# Shaping an antibody for a charged, helical site

How does an antibody grip a surface that mixes acids, bases and exposed hydrophobic groups? This largely helical site on a DUF6455 domain-containing protein from Donghicola poses that problem: every polar group a binder covers gives up water and needs a partner in return.

Target sequence: MSVSERYDHHAKLVANMADTLGVDLLERMQRGELDGEDLRQMVHKCTGCTSPCDCANWLDANAQGSEVAPSYCRNADTFEQMKG

Starting antibody Fv: VH: EVQLQQSGPGLVKPSQTLSLTCAISGDSVSSKKSMWNWIRQSPSRGLEWLGRTYYQLGWWNDYAVSVKSRITINPDTSKNQFSLQLNSVTPEDTAVYYCAREGMGDVEGVGVFAIDVWGQGTMVTVSS VL: QAVVTQPASVSGSPGQSITISCTGTSSDVEYDNGVSWYQQHPGKAPKLIIYEDSYRPSGISYRFSGSKSGNTASLTISGLQAEDEANYYCSSGAADISFGGGTKVTVL

Backbone model:
Amino acid sequence: MSVSERYDHHAKLVANMADTLGVDLLERMQRGELDGEDLRQMVHKCTGCTSPCDCANWLDANAQGSEVAPSYCRNADTFEQMKG
Amino acid sequence: EVQLQQSGPGLVKPSQTLSLTCAISGDSVSSKKSMWNWIRQSPSRGLEWLGRTYYQLGWWNDYAVSVKSRITINPDTSKNQFSLQLNSVTPEDTAVYYCAREGMGDVEGVGVFAIDVWGQGTMVTVSS
Amino acid sequence: QAVVTQPASVSGSPGQSITISCTGTSSDVEYDNGVSWYQQHPGKAPKLIIYEDSYRPSGISYRFSGSKSGNTASLTISGLQAEDEANYYCSSGAADISFGGGTKVTVL
């Protein structure tokens, strides 16, 4: 898998997690509260995850939404900060 | 050119706290494109990553499981430095300690991190 | 926790090519973190020579090349020179960074 393919995979996981948690990443970017470097760091954190299969399964199981990210999500605290 | 300059005592008594500081020039400790690491090296265990601090919508840490209960890594934005505190040291903590930058490089249009700048190293001996 | 394994030593004659292996369990597509390689001369800090399996930082000789196939990464030093005599470490990792045990390269 190329570097760009791995990045895209984890970018999709980050986006899906945000959607599941009710965090609108695009809106925050449009308001200037989140920039491209912030997203790049979030995706990088996600590439360091040791449980990507568990993450994908959790997202499938929680497609209706969730108040909190799974405990192993390296972006969990960042998403909580965004929710306020 | 990014440079890292380490400081701190080279001798620490057992049960005390090991404290080291890393001063940064040519980059900012709060840069979103950099993460700030401590790594140690001993003849018996080789290179061992201890943890990092970095800024992303606030300050965060990652710590190696082996030292997580004893380690603290803190940034100091006013001095452009970051520090290591390792509590309750034993002779097994004797090592050369390095600070290191994990900087963002461009690969295939994607930003990726690699440890690309190292401090000079500080030999720390834990002995009575 | 990921573990990466290197041979203890490798030797070669000047002008030859040598290859150092780095074998782990974290290199499949779902866990495919990039492998970095470091060179360390006695008394000096490590120096990054390869990152993301095969990329050279600015200032690193083209004689150093990296590759990865399956769970094994390789560092190749072509045109071996006396100054290449050093210890070489690979690293890989997800949340935690793991270093290999190091390989001493001897130039005969």
């Amino acid at each position: 898998m190329s570097v760009s393919e791995r990045y895209d995979h984890h970018a999709k996981l980050v986006a899906n997690m945000a959607d599941t948690l009710g965090v609108d990443l695009l809106e925050r970017m449009q308001r200037g509260e989140l920039d491209g470097e912030d997203l790049r760091q979030m995706v990088h954190k996600c590439t360091g995850c040791t449980s990507p299969c568990d993450c994908a399964n959790w997202l499938d199981a929680n497609a209706q939404g969730s108040e909190v990210a799974p405990s192993y999500c390296r972006n969990a605290d960042t998403f909580e900060q965004m929710k306020g | 050119e990014v440079q890292l300059q380490q400081s701190g005592p080279g001798l620490v008594k057992p049960s005390q706290t090991l404290s080291l500081t890393c001063a940064i020039s040519g980059d900012s400790v709060s840069s979103k494109k950099s993460m700030w690491n401590w790594i140690r090296q001993s003849p018996s265990r080789g290179l061992e990553w201890l943890g990092r601090t970095y800024y992303q919508l606030g300050w965060w840490n990652d710590y190696a499981v082996s030292v997580k209960s004893r380690i603290t890594i803190n940034p100091d934005t006013s001095k452009n430095q970051f520090s290591l505190q390792l509590n309750s040291v034993t002779p097994e903590d004797t090592a050369v300690y390095y600070c290191a930058r994990e900087g963002m490089g461009d690969v295939e249009g994607v930003g990726v991190f690699a440890i690309d700048v190292w401090g000079q190293g500080t030999m720390v001996t834990v002995s009575s | 926790q990921a573990v990466v394994t290197q041979p203890a030593s490798v030797s070669g004659s000047p002008g030859q090519s040598i290859t150092i292996s780095c074998t782990g369990t974290s290199s499949d597509v779902e866990y495919d973190n990039g492998v970095s390689w470091y060179q360390q001369h006695p008394g000096k800090a490590p120096k990054l020579i390869i990152y993301e399996d095969s990329y050279r930082p600015s200032g690193i000789s083209y004689r150093f090349s990296g590759s990865k196939s399956g769970n094994t990464a390789s560092l190749t030093i072509s045109g071996l020179q006396a100054e290449d005599e050093a210890n070489y470490y690979c690293s890989s990792g997800a949340a935690d960074i793991s270093f290999g045990g190091g390989t001493k390269v001897t130039v005969l």

All structures and binding changes here are computed, and none is measured. Numbering runs sequentially along each chain. Antibody residues carry VH or VL, and unlabelled residues belong to the target. Each mutant is compared with the current lead, initially the starting Fv.

## VL V29->Y + VL D32->Y

What do two tyrosines do for CDR-L1?

Prediction: Affinity is essentially unchanged. VL position 29 makes no lasting contact either way. VL position 32 keeps its hydrogen bond to R6 through its backbone, which tyrosine supplies as well as aspartate.

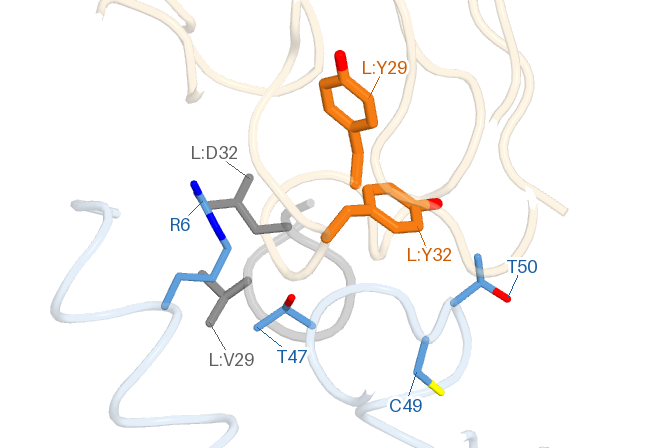
VL V29->Y + VL D32->Y near target R6, T47 and T50, with the old binder overlaid on the new pose (old side chains gray, new orange, target blue). Throughout, dashed lines are the polar contacts of just the one model drawn; the text counts only contacts that most of the models share.

## VH F113->M

Can a flexible chain replace this CDR-H3 ring?

Prediction: The calculation has no real preference. Methionine rests against H44 as phenylalanine does, suggesting that aromaticity is dispensable here.

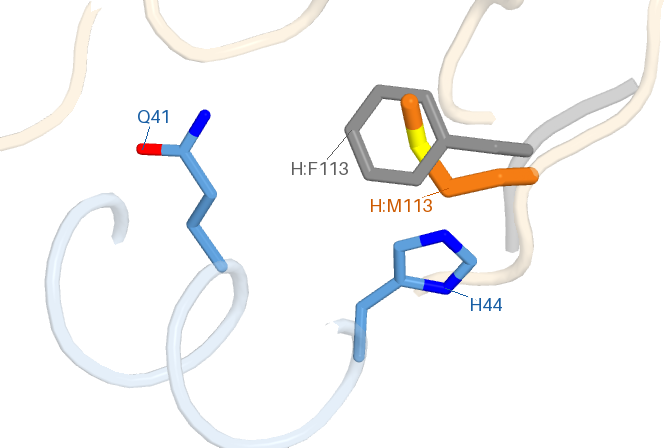
VH F113->M with target Q41 and H44.

## VL D32->Q + VL G34->W

How does CDR-L1 take an amide and a large ring?

Prediction: Binding stays about level. The glutamine trades the R6 hydrogen bond for contact with T50 and P52. Where glycine only grazes R6, tryptophan reaches V3, R6 and Y7 and hydrogen-bonds to T47. However, CDR-H3 loses contacts with V3 and R40, perhaps cancelling the gain.

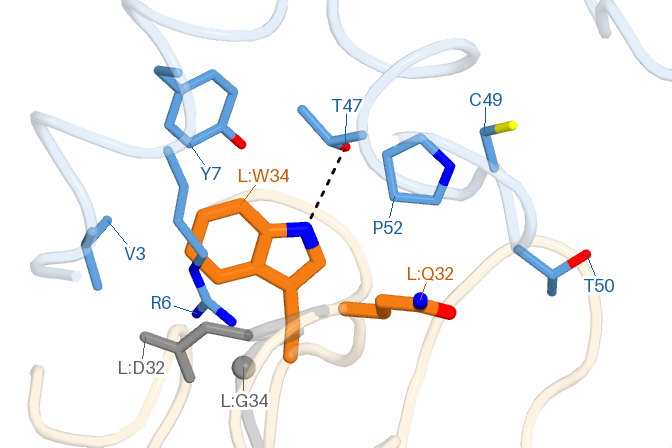
VL D32->Q + VL G34->W with target V3, R6, Y7, T47, T50 and P52.

## VH F113->L

What about a branched aliphatic side chain in CDR-H3?

Prediction: Affinity holds roughly steady. Leucine also covers H44, so various sizeable nonpolar groups seem to serve.

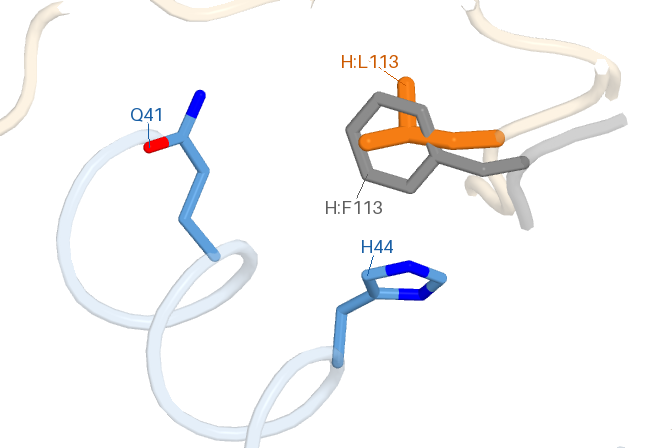
VH F113->L with target Q41 and H44.

## VH Q56->N + VL N33->L

What follows from a shorter CDR-H2 amide and a leucine in CDR-L1?

Prediction: No clear change is expected. VH N56 keeps the hydrogen bond to the D38 backbone and the contact with Q41, but loses M42 and K45. VL position 33 only skims the target with either residue.

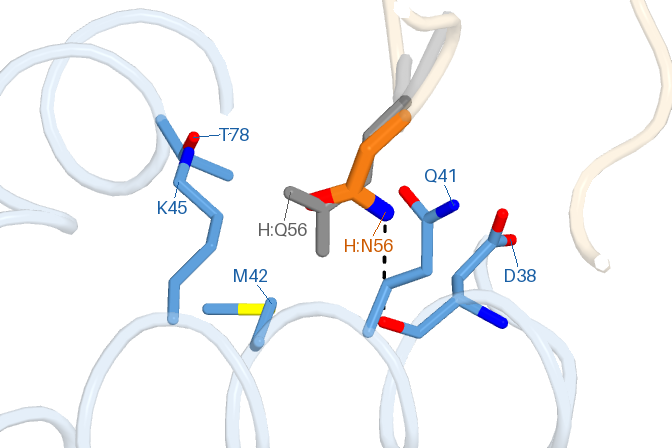
VH Q56->N with target D38, Q41, M42, K45 and T78.

## VL E30->D

Does the length of this CDR-L1 acid matter?

Prediction: The calculation is indifferent. Neither acid has a steady target partner, and the charge is conserved.

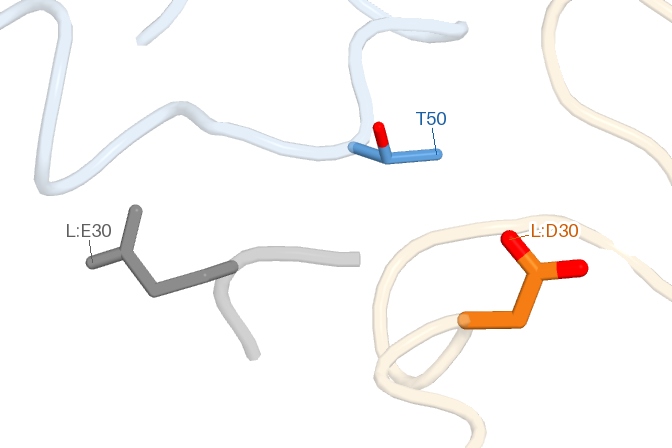
VL E30->D near target T50, with the old binder overlaid on the new pose.

## VH Q56->N + VL Y31->K

What if the shorter CDR-H2 amide comes with a CDR-L1 lysine?

Prediction: This mutant is expected to be a stronger binder, and it becomes the current lead. VH N56 again holds D38 and Q41, while VL K31 abandons the tyrosine's contact with P52. Elsewhere, VH W60 gains Q81 and VH F113 gains Q41. These shifts do not clearly explain the improvement, and neither mutation can be credited alone.

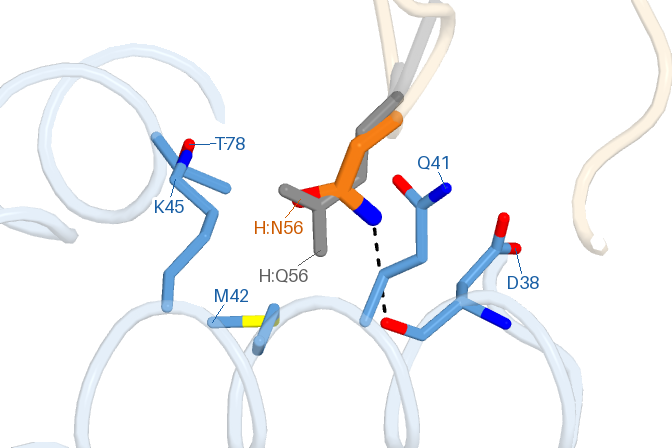
VH Q56->N with target D38, Q41, M42, K45 and T78.

## VH R52->N + VL G34->W

What comes of removing a CDR-H2 charge while enlarging CDR-L1?

Prediction: Affinity falls. VH R52 sits near the like-charged R74, and asparagine ends that encounter without finding a partner. The tryptophan meets R6, Y7 and T47, but VH E108 loses V3, and VL K68 approaches the like-charged R6. Both tryptophan mutants loosen CDR-H3 from V3, which suggests competition for space.

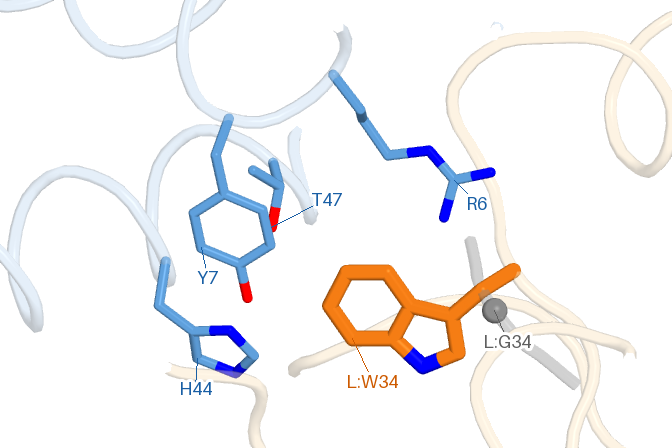
VL G34->W with target R6, Y7, H44 and T47.

## VH E102->K

What does a charge reversal in CDR-H3 do?

Prediction: Affinity drops sharply. The glutamate only brushes H44, yet the lysine mutant cannot be placed reliably on the target. Contacts do not explain this, though the acid may support the loop's shape or local charge balance.

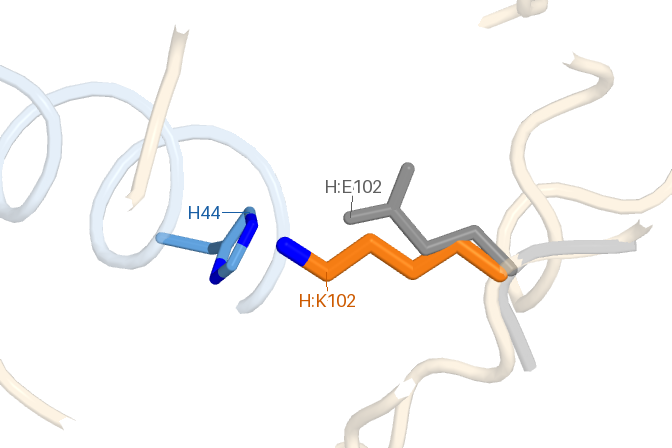
VH E102->K near target H44, with the mutant overlaid on the earlier design's pose.

## VH V110->T + VL Y55->M

How do a hydroxyl in CDR-H3 and a methionine in CDR-L2 fare?

Prediction: The pair is strongly disfavored by the calculation. VH V110 lies against S4 and Y7 in the lead, and VL Y55 grazes V3. The mutant has no dependable bound structure. Burying a hydroxyl may be costly, but either mutation could be responsible.

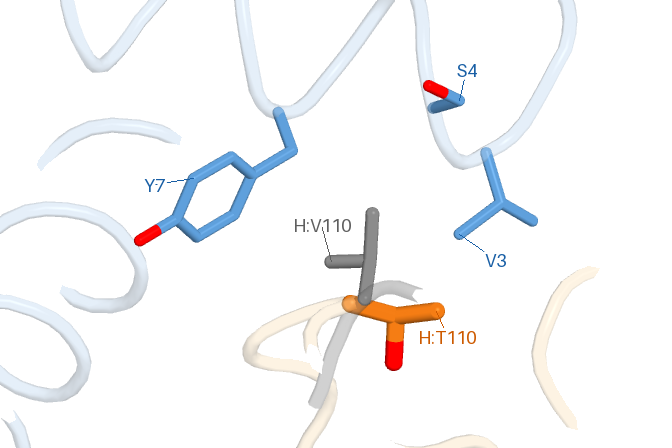
VH V110->T with target V3, S4 and Y7.

## VH L57->F + VH E108->Y

What happens with new rings in CDR-H2 and CDR-H3?

Prediction: A much weaker binder is expected. In the lead, VH L57 nestles against L34 and D38, while VH E108 hydrogen-bonds to S4 and the V3 and S4 backbone. The mutant's placement is uncertain, so crowding and lost hydrogen bonds are only plausible causes.

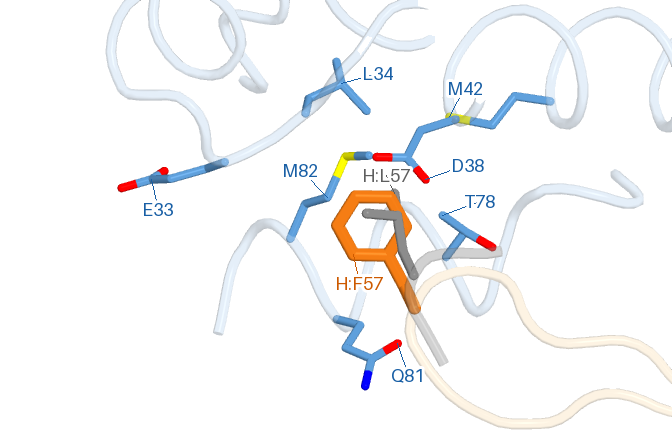
VH L57->F with target L34, D38, M42, T78 and M82.

## VH G58->L

What does a side chain bring to this CDR-H2 glycine position?

Prediction: Affinity declines. Leucine reaches Q81, which glycine does not, and VH L57 gains M82. But VH W60 loses Q81, so the two bulky residues may compete for one surface.

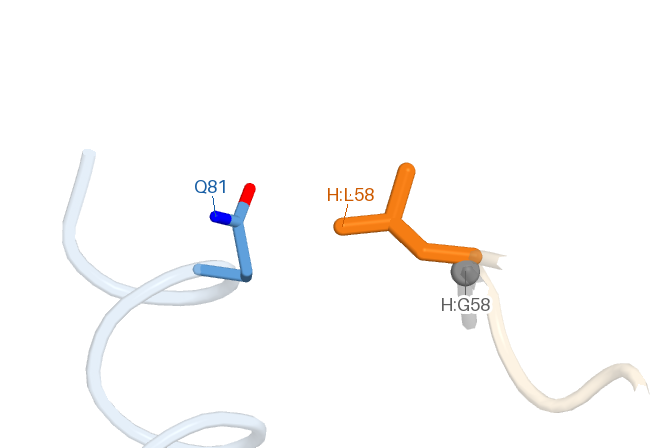
VH G58->L with target Q81.

## VH K33->N + VL D32->Y

What is the effect of removing a charge from each of CDR-H1 and CDR-L1?

Prediction: The calculation disfavors this mutant. Asparagine keeps only a faint hold on E37, where lysine lies snugly. The tyrosine retains the backbone bond to R6 and adds P52. Since it was tolerated in an earlier pair, suspicion leans toward losing the lysine beside an acid.

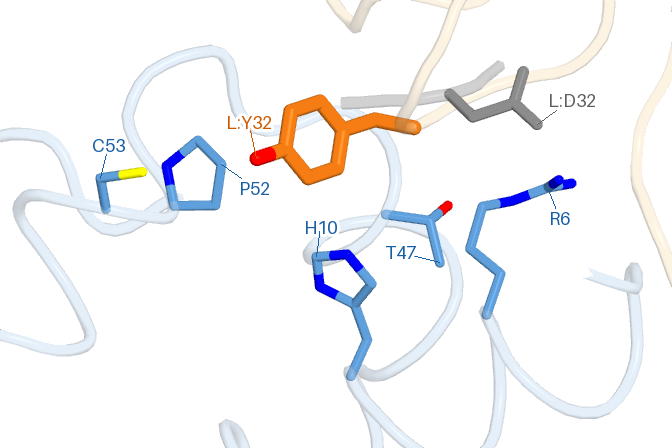
VL D32->Y with target R6, H10, T47, P52 and C53.

## VH W60->Q

What happens when a large CDR-H2 ring becomes an amide?

Prediction: Affinity rises, making this the current lead. Tryptophan covers D77, T78 and Q81, which glutamine merely skims. Yet VH N56 now hydrogen-bonds to K45 and T78, and VH L57 reaches M82. Removing bulk probably lets the loop settle against this polar patch.

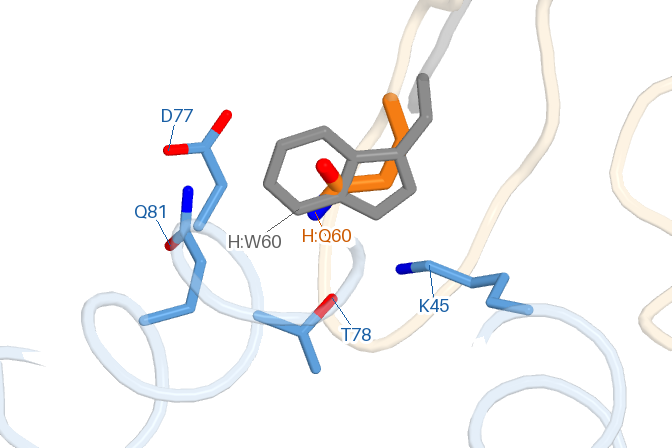
VH W60->Q with target K45, D77, T78 and Q81.

## VH L57->E + VL G34->L

How do an acid in CDR-H2 and a leucine in CDR-L1 behave?

Prediction: Affinity falls steeply. VH L57 sits among L34, D38, T78 and M82 in the lead, and VL G34 is at the edge of R6. No trustworthy complex emerges for the mutant. A carboxylate probably suits neither the hydrophobic neighbors nor D38, although the VL mutation may contribute.

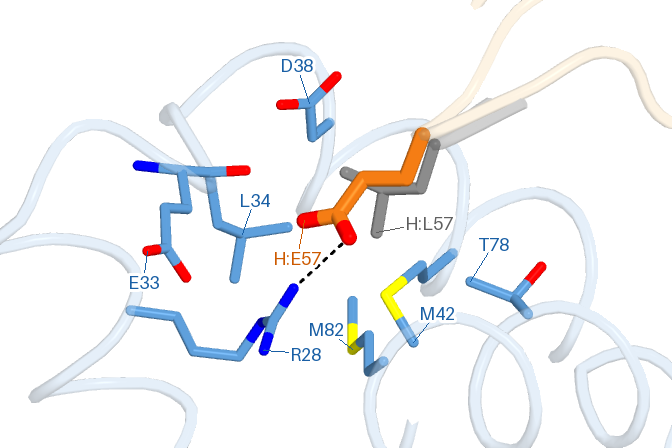
VH L57->E with target E33, L34, D38, M42, T78 and M82.

## VH K32->L + VH Y54->N

What if CDR-H1 loses a charge and CDR-H2 a ring?

Prediction: This mutant is expected to bind far more weakly. Leucine keeps the E37 contact and the backbone bond to Q41, but forfeits the salt bridges to D35 and D38. The asparagine replaces tyrosine's packing against K45 with hydrogen bonds to Q41 and K45. New salt bridges form elsewhere, yet losing the lysine's charge is a likely cost, though it is not tested alone.

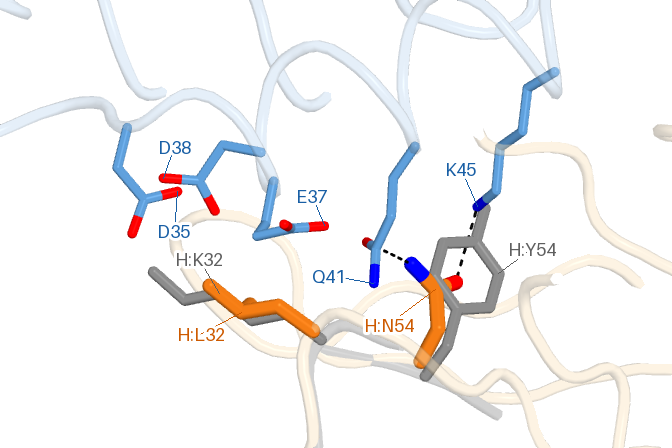
VH K32->L + VH Y54->N with target D35, E37, D38, Q41 and K45.

## VH G58->L + VL K31->Y

How does the CDR-H2 leucine fare now, paired with the original CDR-L1 tyrosine?

Prediction: Affinity rises greatly, and this mutant becomes the current lead. VH L58 meets Q81, while VH Q60 gains hydrogen bonds to K45 and T78. VL position 31 goes from grazing R6 to having no lasting contact. The leucine was disfavored beside VH W60, so the smaller glutamine may leave it room, but the VL reversion could share the credit.

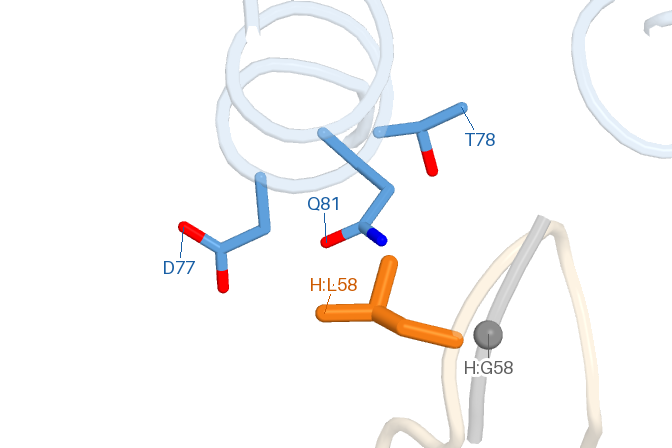
VH G58->L with target D77, T78 and Q81.

## What this target wants

The best design overall carries VH Q56->N + VH G58->L + VH W60->Q, with VL back at its starting sequence. It is predicted to bind far more strongly than the starting Fv, through a confidently modelled interface.

Final Fv: VH: EVQLQQSGPGLVKPSQTLSLTCAISGDSVSSKKSMWNWIRQSPSRGLEWLGRTYYNLLWQNDYAVSVKSRITINPDTSKNQFSLQLNSVTPEDTAVYYCAREGMGDVEGVGVFAIDVWGQGTMVTVSS VL: QAVVTQPASVSGSPGQSITISCTGTSSDVEYDNGVSWYQQHPGKAPKLIIYEDSYRPSGISYRFSGSKSGNTASLTISGLQAEDEANYYCSSGAADISFGGGTKVTVL

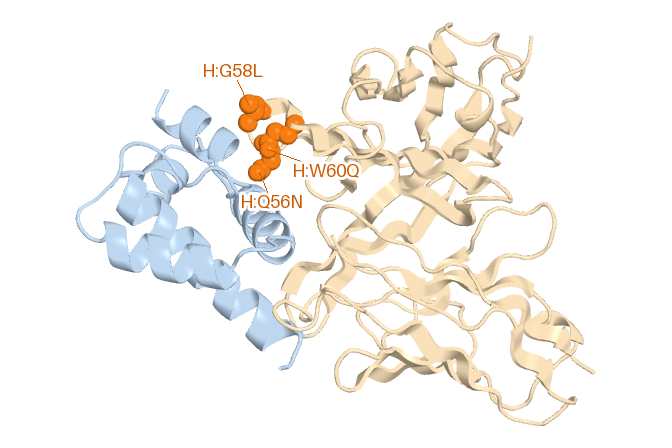
The final complex, with the target pale blue, the binder pale orange and side chains that differ from the start as orange spheres.

The predictions favor a CDR-H2 that combines amides with leucines. VH N56 and VH Q60 hydrogen-bond to K45 and T78, VH L57 fits against L34 and M82, and VH L58 covers Q81. They also favor keeping lysines at VH 32 and VH 33 beside the acidic D35, E37 and D38, and VH Y54 against K45, although the evidence comes from paired mutations.

In CDR-H3, the favored design retains VH E102, VH E108 for hydrogen bonds at V3 and S4, and VH V110 against Y7. Phenylalanine, methionine or leucine can serve at VH 113. Unmutated salt bridges from VH D62 to R74 and VL E52 to R6 round out the site.

The calculations argue against lysine at VH 102 and against leucine at VH 58 beside tryptophan at VH 60. Less certainly, they disfavor an acid or a ring at VH 57, and added bulk at VL 34 brings no predicted gain in any pair tried.